# Mutations in a nanobody modelled against an Oceanospirillales surface antigen domain

The target was a surface antigen domain-containing protein from Oceanospirillales.

Target sequence: MMVSKLPANLLVVGVFSLTLSACSSVPSRSVSTPLYKMLTEQDTNLADDAARYALENLKTGTQLGWHNPESGNSGKVTPTATWFVEERDQYCRSYEEVIRIGKREQRYNDIACRNERGVWVSASS

Starting nanobody (the binder), numbered sequentially: DVQLVESGGGLVQPGGSLRLSCAASESISSYYFMAWYRQGPGEQRELVAVITDGGYRHYADSVKGRFTISRDNAKNMVYLLMSNLRPEDTAVYYCNRTGRGPWGQGTQVTVSS

Backbone model:
């Protein structure tokens, strides 16, 4: 039962299905803005610093958090694997990233590689 | 946005094999990584396999030796050959170039006797 797939009479009503209304869900979760796009500039700087430090220095499984007291937002980074790509002579790591804004929390599992200048750059960049 | 359509899932017995396919709506030749992720019941989505544009492959420990990722840039396809499947491999499988989405509908793999 659900509705990210089809919008309801209003889209957000994806809260809870039963009969009438009120709490219908849709995950389709209708398109909501990903939390990482809602971070402030300072949040993003803190998150980037945490990710780069963690990817450079932490063993797989070790978590590093950040917190922005101005916005109240926070996050965590945990490296999850490391491998070496011989064709480009570079290390890459997978990592989990958690972003928390208020009561909302999202988790991502992404990949970054260390470039020739020693900087970790996400595969999505 | 790239549209990604995963297919090839199904119900199989333990020890069985499946080949998943991912069709992209535009060229993937410029993407350094293509990857398969999976999300089991009640679990977070996790990385399963990665392939670079040069053909280098990395796998999660839980699937090494059993899964093989490949890509065909000319056809805009990514594949996951899964063998010796276990109940723990039951999940919806997704392909993507990043871990941040957007995601396709995925393809369900169910391993059960």
């Amino acid at each position: 039962m659900m509705v990210s797939k089809l919008p309801a009479n209003l889209l957000v009503v994806g809260v809870f299905s039963l009969t009438l209304s009120a709490c219908s869900s849709v995950p389709s979760r209708s398109v909501s803005t990903p939390l990482y796009k809602m971070l402030t500039e300072q949040d993003t700087n803190l998150a980037d610093d945490a990710a780069r430090y963690a990817l450079e220095n932490l063993k797989t499984g070790t978590q590093l958090g950040w917190h922005n007291p101005e916005s109240g937002n926070s996050g965590k980074v945990t490296p999850t694997a490391t491998w070496f790509v011989e064709e480009r002579d570079q290390y890459c790591r997978s990592y989990e990233e958690v972003i928390r804004i208020g009561k909302r929390e999202q988790r991502y599992n992404d990949i970054a590689c260390r470039n020739e200048r020693g900087v970790w750059v996400s595969a999505s960049s | 946005d790239v549209q990604l359509v995963e297919s090839g899932g199904g119900l199989v017995q333990p020890g069985g094999s499946l080949r998943l396919s991912c069709a992209a709506s535009e060229s993937i030749s410029s993407y350094y990584f293509m990857a398969w992720y999976r999300q089991g019941p009640g679990e977070q989505r996790e990385l399963v396999a990665v392939i670079t544009d040069g053909g280098y492959r990395h796998y999660a420990d839980s699937v090494k030796g059993r899964f093989t990722i490949s890509r065909d840039n000319a056809k805009n396809m990514v594949y996951l050959l899964m063998s010796n499947l276990r109940p723990e491999d039951t999940a919806v499988y997704y392909c993507n170039r990043t871990g941040r989405g957007p995601w396709g509908q995925g393809t369900q793999v169910t391993v059960s006797s």

All structures and effects described here were predicted by a structural model and have not been verified by experiment.

## The binder loops near target Arg88 and Asp110

Step 1 introduced p.Asp53Pro + p.Gly99Gln into the starting binder, the initial template. Binder Asp53 had formed a salt bridge with target Arg88, and Gly99 a backbone hydrogen bond with target Asp110. Our calculations indicated that the pair strongly disfavored complex formation, and the template was kept. The mutant could not be placed reliably. Proline restricts a backbone and glutamine lacks glycine's freedom, so either loop may have been distorted.

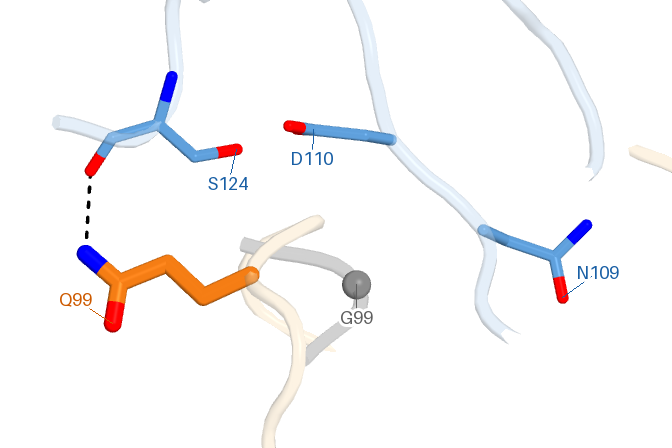
Mutation p.Gly99Gln, with the old residue in gray, the new in orange and target Asn109, Asp110 and Ser124 in blue. In every panel, a dashed line is a polar contact in that particular model; a bond that most other predictions lack is treated as absent in the text.

Step 2 tested p.Tyr32Phe + p.Tyr56Arg. Binder Tyr32, in CDR1, had rested on target Arg88 and hydrogen-bonded to Gln90, while binder Tyr56, in CDR2, had covered target Trp83, Val85 and Glu87. With both mutations included, the binder was expected to fall far short of the template. Phe32 made broader contacts without the hydrogen bond, and Arg56 exchanged the ring's packing for a salt bridge with target Glu86. These contacts did not readily explain so large a decline.

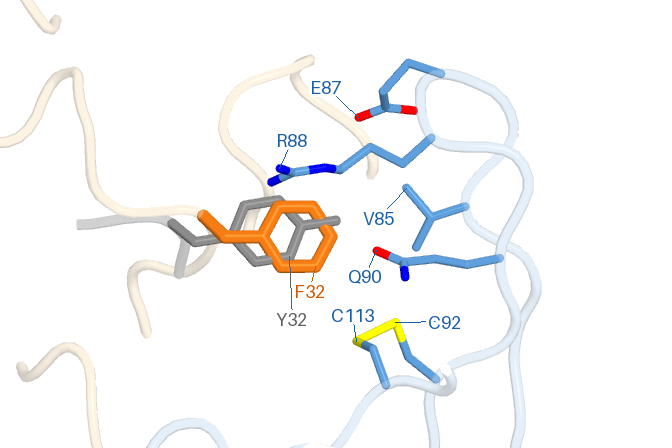
Mutation p.Tyr32Phe beside target Val85, Arg88, Gln90, Cys92 and Cys113.

Step 3 combined p.Tyr32Trp + p.Gly55Lys, replacing the same tyrosine and a CDR2 glycine that had grazed target Glu87. Applied to this binder, the pair was predicted to be detrimental to binding. Trp32 reached target Cys113 and Ala123 but made no hydrogen bond to Gln90, and binder Lys55 remained peripheral. The larger ring's extra contacts apparently did not offset the costs of the pair.

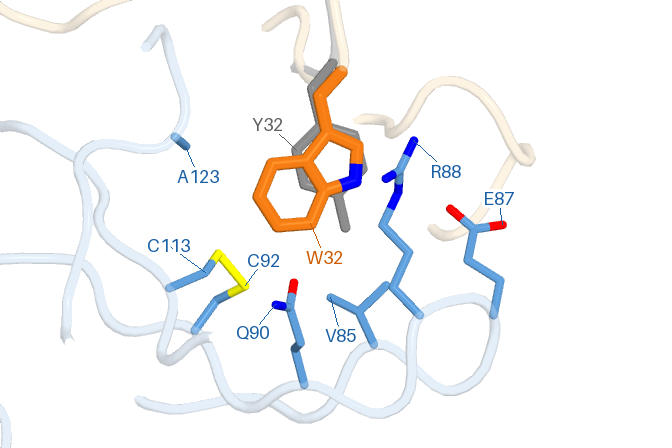
Mutation p.Tyr32Trp beside target Arg88, Gln90, Cys113 and Ala123.

Step 4 made p.Tyr32Leu + p.Thr98Asn, altering that tyrosine and a CDR3 threonine that had lain against target Ser124. The mutant was expected to bind less avidly than the template. Leu32 only brushed target Arg88, and Asn98 lay against target Ala123 instead of Ser124. Looser packing at either site may have contributed.

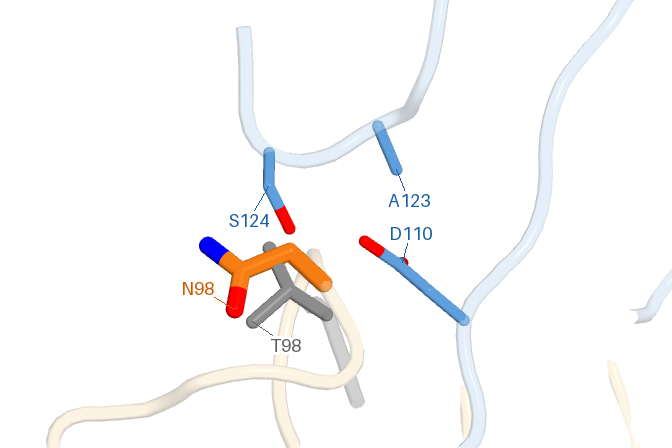
Mutation p.Thr98Asn near target Asp110, Ala123 and Ser124.

## CDR2 and the target segment from Trp83 to Glu87

Step 5 introduced p.Gly54Thr + p.His58Arg. Binder Gly54 had scarcely met target Glu87, and His58 had leaned on target Trp83. Computationally, this binder bound very unfavorably compared with the template. Both new side chains contacted those same partners, but the binder shifted, and its Thr52 and Tyr56 lost hydrogen bonds to target Glu87 and the Phe84 backbone, respectively. Added bulk may have displaced CDR2.

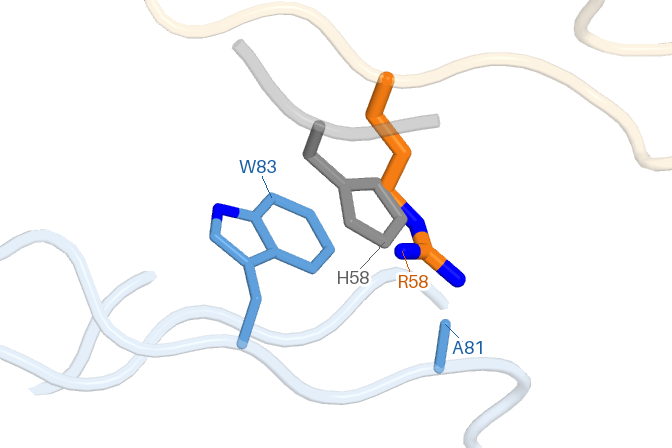
Mutation p.His58Arg beside target Ala81 and Trp83.

Step 6 tested p.Gly55Asp + p.Arg57Thr. Binder Gly55 had lightly touched target Glu87, and binder Arg57 had no persistent partner. In the model, the mutant performed like the template, which was retained. Neither residue gained contacts, suggesting that both lay at the margin of the interface.

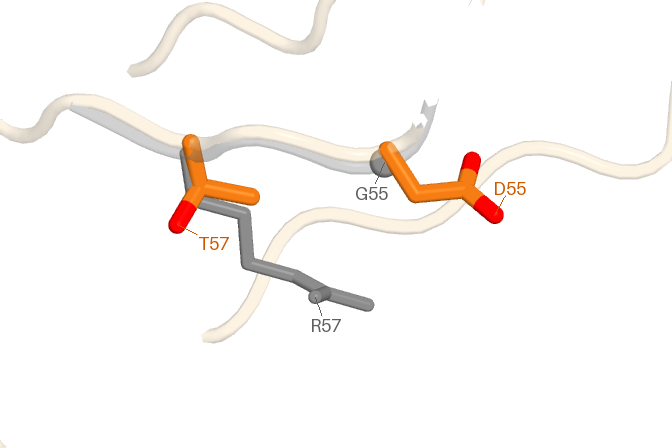
Mutations p.Gly55Asp + p.Arg57Thr, with no target residue near enough to be drawn.

Step 7 combined p.Tyr32Ile + p.Tyr56Ser. Binder Tyr32 had engaged target Arg88 and Gln90, and binder Tyr56 had supplemented its ring packing with a hydrogen bond to the target Phe84 backbone. Our calculations indicated that the pair favored complex formation, and the mutant became the template. Ile32 still rested on target Arg88, and Ser56 hydrogen-bonded to target Glu87. Elsewhere in the binder, Phe33 traded target Ala123 for Cys92, Arg97 bonded to the target Ala123 backbone, and Asp53 lost its salt bridge. A small hydroxyl side chain may have suited the target carboxylate, although neither mutation was tested alone.

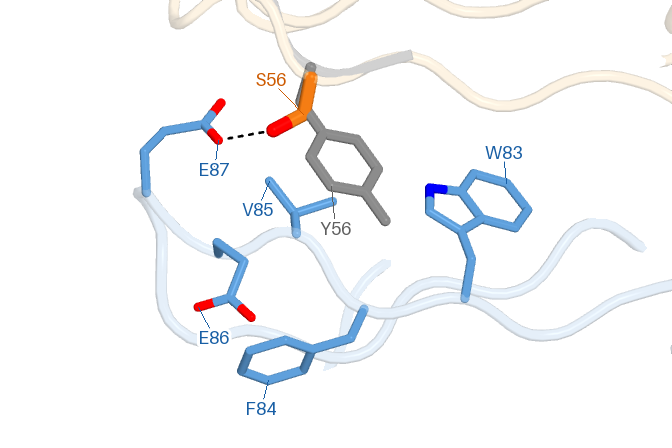
Mutation p.Tyr56Ser along target Trp83 to Glu87.

Step 8 applied p.Ile32Glu + p.Val50Tyr to this template, in which Ile32 had contacted target Arg88 and Val50 target Ile111. With this pair present, the binder was predicted to underperform the template by a wide margin. Glu32 made a backbone hydrogen bond to target Arg88, and Tyr50 extended to target Trp83 and Val85. However, binder Phe33 left target Cys92 and Cys113, and framework Tyr37 lost its bond to the target Asn109 backbone. The ring at position 50 may have crowded the hydrophobic centre.

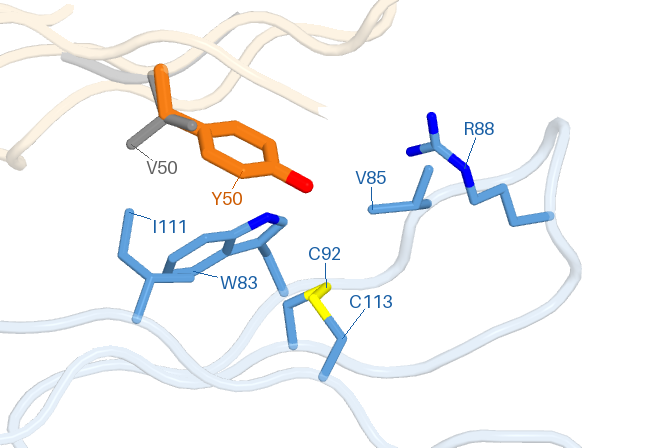
Mutation p.Val50Tyr among target Trp83, Val85, Cys92, Ile111 and Cys113.

Step 9 made p.Ser56Tyr + p.Thr98Ile, replacing residues that had hydrogen-bonded to target Glu87 and Ser124, respectively. The pair was predicted to be detrimental to binding and was not carried forward. Tyr56 regained the target Phe84 backbone and Ile98 met target Asp110 and Ile111, but binder Tyr37 lost its hydrogen bond and Gln44 parted from target Arg107. The larger residues may have gained local contacts at the framework's expense.

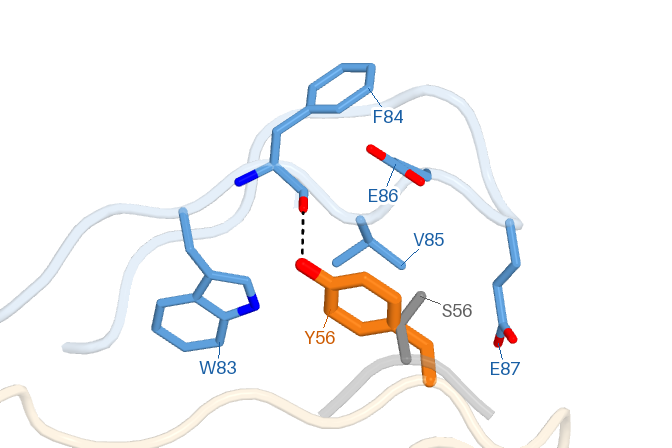
Mutation p.Ser56Tyr along target Trp83 to Glu87.

## CDR3 and the hydrophobic centre

Step 10 introduced p.Ile32Tyr + p.Arg100Tyr. Binder Ile32 had touched target Arg88, while Arg100 had lain against target Tyr36 and Tyr108 and formed a salt bridge with target Glu97. The mutant was expected to bind more avidly than the template, and replaced it. Tyr100 kept both aromatic neighbours, packed against target Asp110 and hydrogen-bonded to target Tyr95 and Glu97. In the binder's other loops, Tyr32 recovered its bond to target Gln90, Phe33 added target Trp83 and Ala123, and Asp53 regained its salt bridge. A ring bearing a hydroxyl plausibly suited both of these partly polar sites, though the two contributions could not be separated.

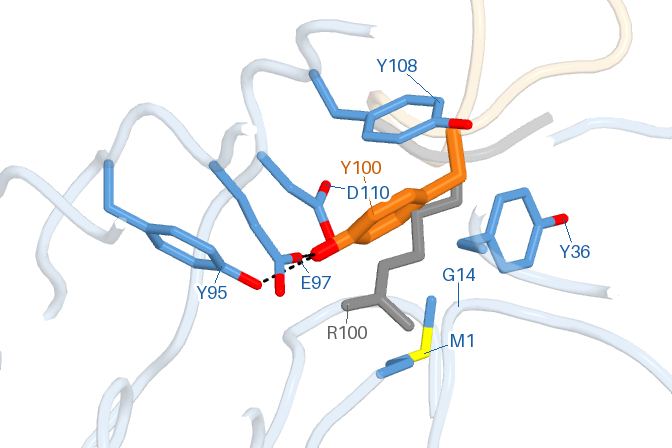
Mutation p.Arg100Tyr among target Tyr36, Tyr95, Glu97, Tyr108 and Asp110.

Step 11 tested p.Phe33Asn + p.Ser56Lys. Binder Phe33 had nestled among target Trp83, Cys92, Ile111, Cys113 and Ala123, and binder Ser56 had bonded to target Glu87. Computationally, the mutant bound far less favorably than the template. No dependable arrangement of the complex emerged. A small polar amide would probably fill the hydrophobic patch poorly, although the lysine may also have contributed.

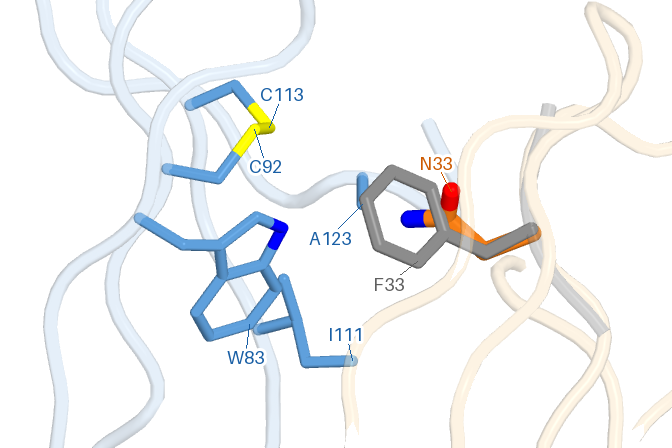
Mutation p.Phe33Asn, overlaid on the template's pose, with target Trp83, Cys92, Ile111, Cys113 and Ala123.

Step 12 combined p.Val50Arg + p.Tyr100Phe. Binder Val50 had contacted target Ile111, and Tyr100 had hydrogen-bonded to target Tyr95 and Glu97. The binder bearing both greatly underperformed the template in the model. Its placement was too uncertain to assign contacts. Burying a charge beside the target isoleucine and removing the tyrosine hydroxyl were both plausible costs.

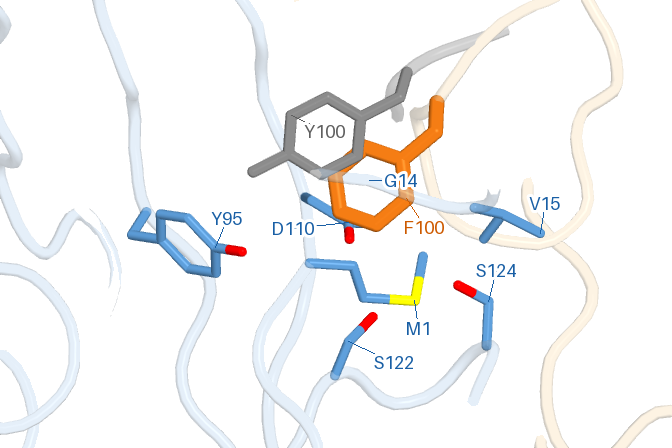
Mutation p.Tyr100Phe, overlaid on the template's pose, with target Tyr95, Asp110 and Ser124.

Step 13 made p.Asp53Thr + p.Gly99Arg, at residues that had paired with target Arg88 and Asp110, respectively. Our calculations indicated that the mutations strongly disfavored complex formation. Arg99 formed a salt bridge with target Asp110, but Thr53 had no lasting contact, and binder Tyr32 and Tyr37 lost their bonds to target Gln90 and Asn109. The new ion pair apparently could not make up for the interactions surrendered.

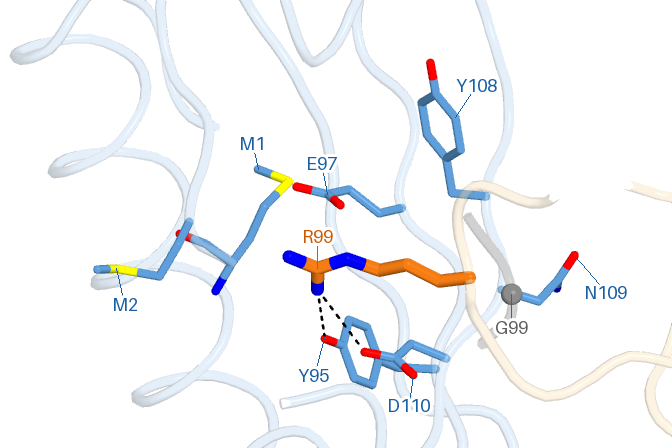
Mutation p.Gly99Arg near target Tyr95, Glu97, Tyr108, Asn109 and Asp110.

## The residues surrounding the centre

Step 14 introduced p.Gly54Asn + p.His58Phe, where the glycine had skimmed target Glu87 and the histidine had rested on target Trp83. With these mutations included, the binder was expected to trail the template considerably. Asn54 lay against target Glu87, and Phe58 covered target Trp83 and Val85. The contacts offered no clear explanation.

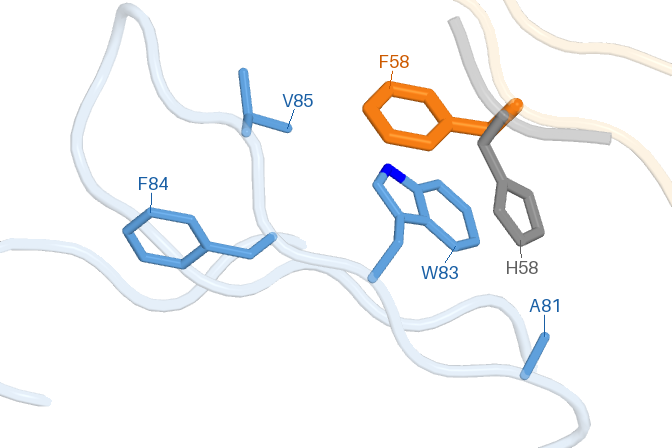
Mutation p.His58Phe beside target Ala81, Trp83, Phe84 and Val85.

Step 15 tested p.Tyr32Lys + p.Arg97His. Binder Tyr32 had contacted target Arg88, Gln90 and Cys113, and binder Arg97 had bonded to the target Ser124 backbone. The pair was predicted to be highly detrimental to binding. Lys32 retained only target Arg88, His97 hardly reached target Ser124, and binder Phe33 lost target Trp83. A positive charge beside the target arginine and the shorter reach of histidine may both have mattered.

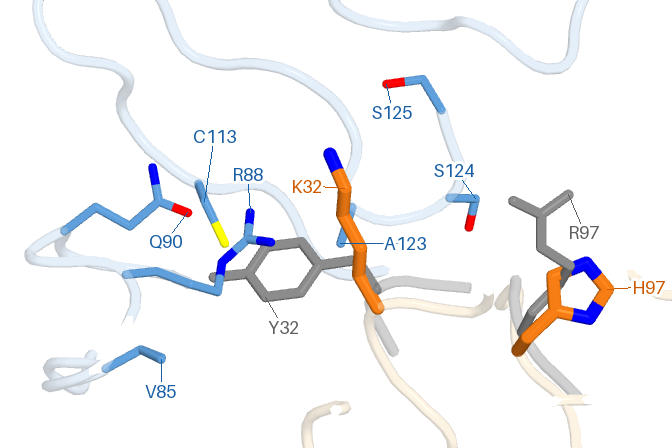
Mutations p.Tyr32Lys + p.Arg97His with target Arg88, Gln90, Cys113 and Ser124.

Step 16 combined p.Tyr32Arg + p.Gly99Val, replacing the same tyrosine and the glycine bonded to target Asp110. The mutant was expected to bind much less avidly than the template. Arg32 made a backbone hydrogen bond to target Arg88 but brought like charges together, and Val99 made only glancing contacts. The binder shifted, and its Tyr37 and Tyr100 lost bonds to target Asn109 and Tyr95. Repulsion and a branched residue in CDR3 were possible causes.

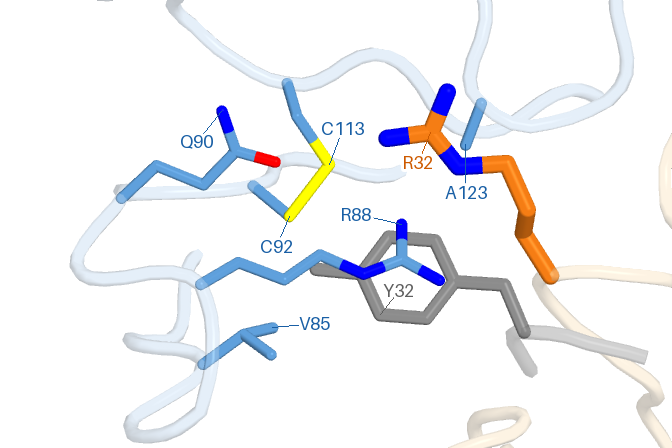
Mutation p.Tyr32Arg beside target Val85, Arg88, Gln90 and Cys113.

Step 17 made p.Thr52Leu + p.Asp53Tyr. Binder Thr52 had touched target Val85 and hydrogen-bonded to Glu87, while binder Asp53 had paired with target Arg88. In the model, the mutant performed far below the template. It could not be positioned with any certainty. Two bulky, less polar residues probably matched this charged target loop poorly.

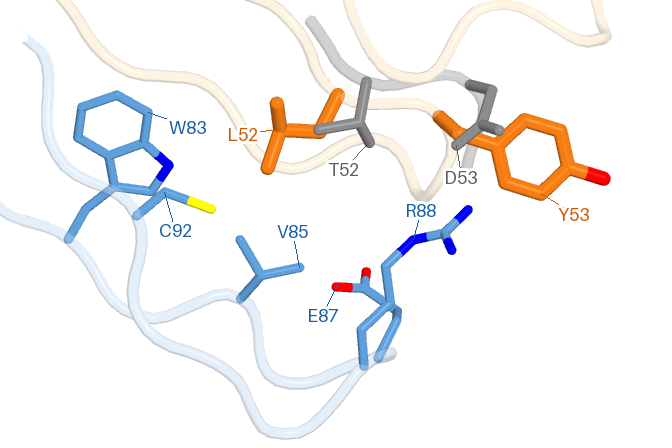
Mutations p.Thr52Leu + p.Asp53Tyr near target Trp83, Val85, Glu87 and Arg88.

## The interface as a whole

The best design was the template from step 10, which was predicted to bind far better than the starting nanobody. Because position 32 had reverted to tyrosine, its net change was p.Tyr56Ser + p.Arg100Tyr.

Final sequence: DVQLVESGGGLVQPGGSLRLSCAASESISSYYFMAWYRQGPGEQRELVAVITDGGSRHYADSVKGRFTISRDNAKNMVYLLMSNLRPEDTAVYYCNRTGYGPWGQGTQVTVSS

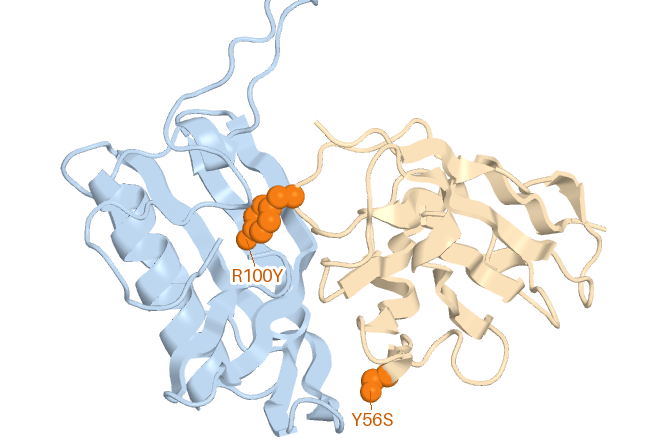
The final complex, with the target in pale blue, the binder in pale orange and the side chains that differ from the start as orange spheres.

The predictions favored a hydrophobic centre, with binder Phe33 on the target patch of Trp83, Cys92, Ile111, Cys113 and Ala123, and binder Leu47 and a compact Val50 against target Ile111. They favored tyrosines on either side: Tyr100 among target Tyr36, Tyr95, Glu97 and Tyr108, and binder Tyr32 against target Arg88 and Gln90, although isoleucine at 32 also appeared in an improved design. In CDR2 they favored short polar residues, with Thr52 and Ser56 bonding to target Glu87 and Asp53 pairing with target Arg88, alongside His58 on target Trp83. Hydrogen bonds from binder Tyr37 and Arg45 to target Asn109, Gly99 to target Asp110, and Arg97 to target Ser124 completed the interface.

The predictions disfavored designs with a charge at binder position 32, a polar residue at 33, bulk at 50, 52 or 53, or replacements of Gly54, His58, Arg97, Thr98 or Gly99, whereas positions 55 and 57 tolerated one joint change. Because all mutations came in pairs, these preferences remained inferences. Added local contacts often accompanied poorer predicted binding, particularly when existing hydrogen bonds elsewhere were lost.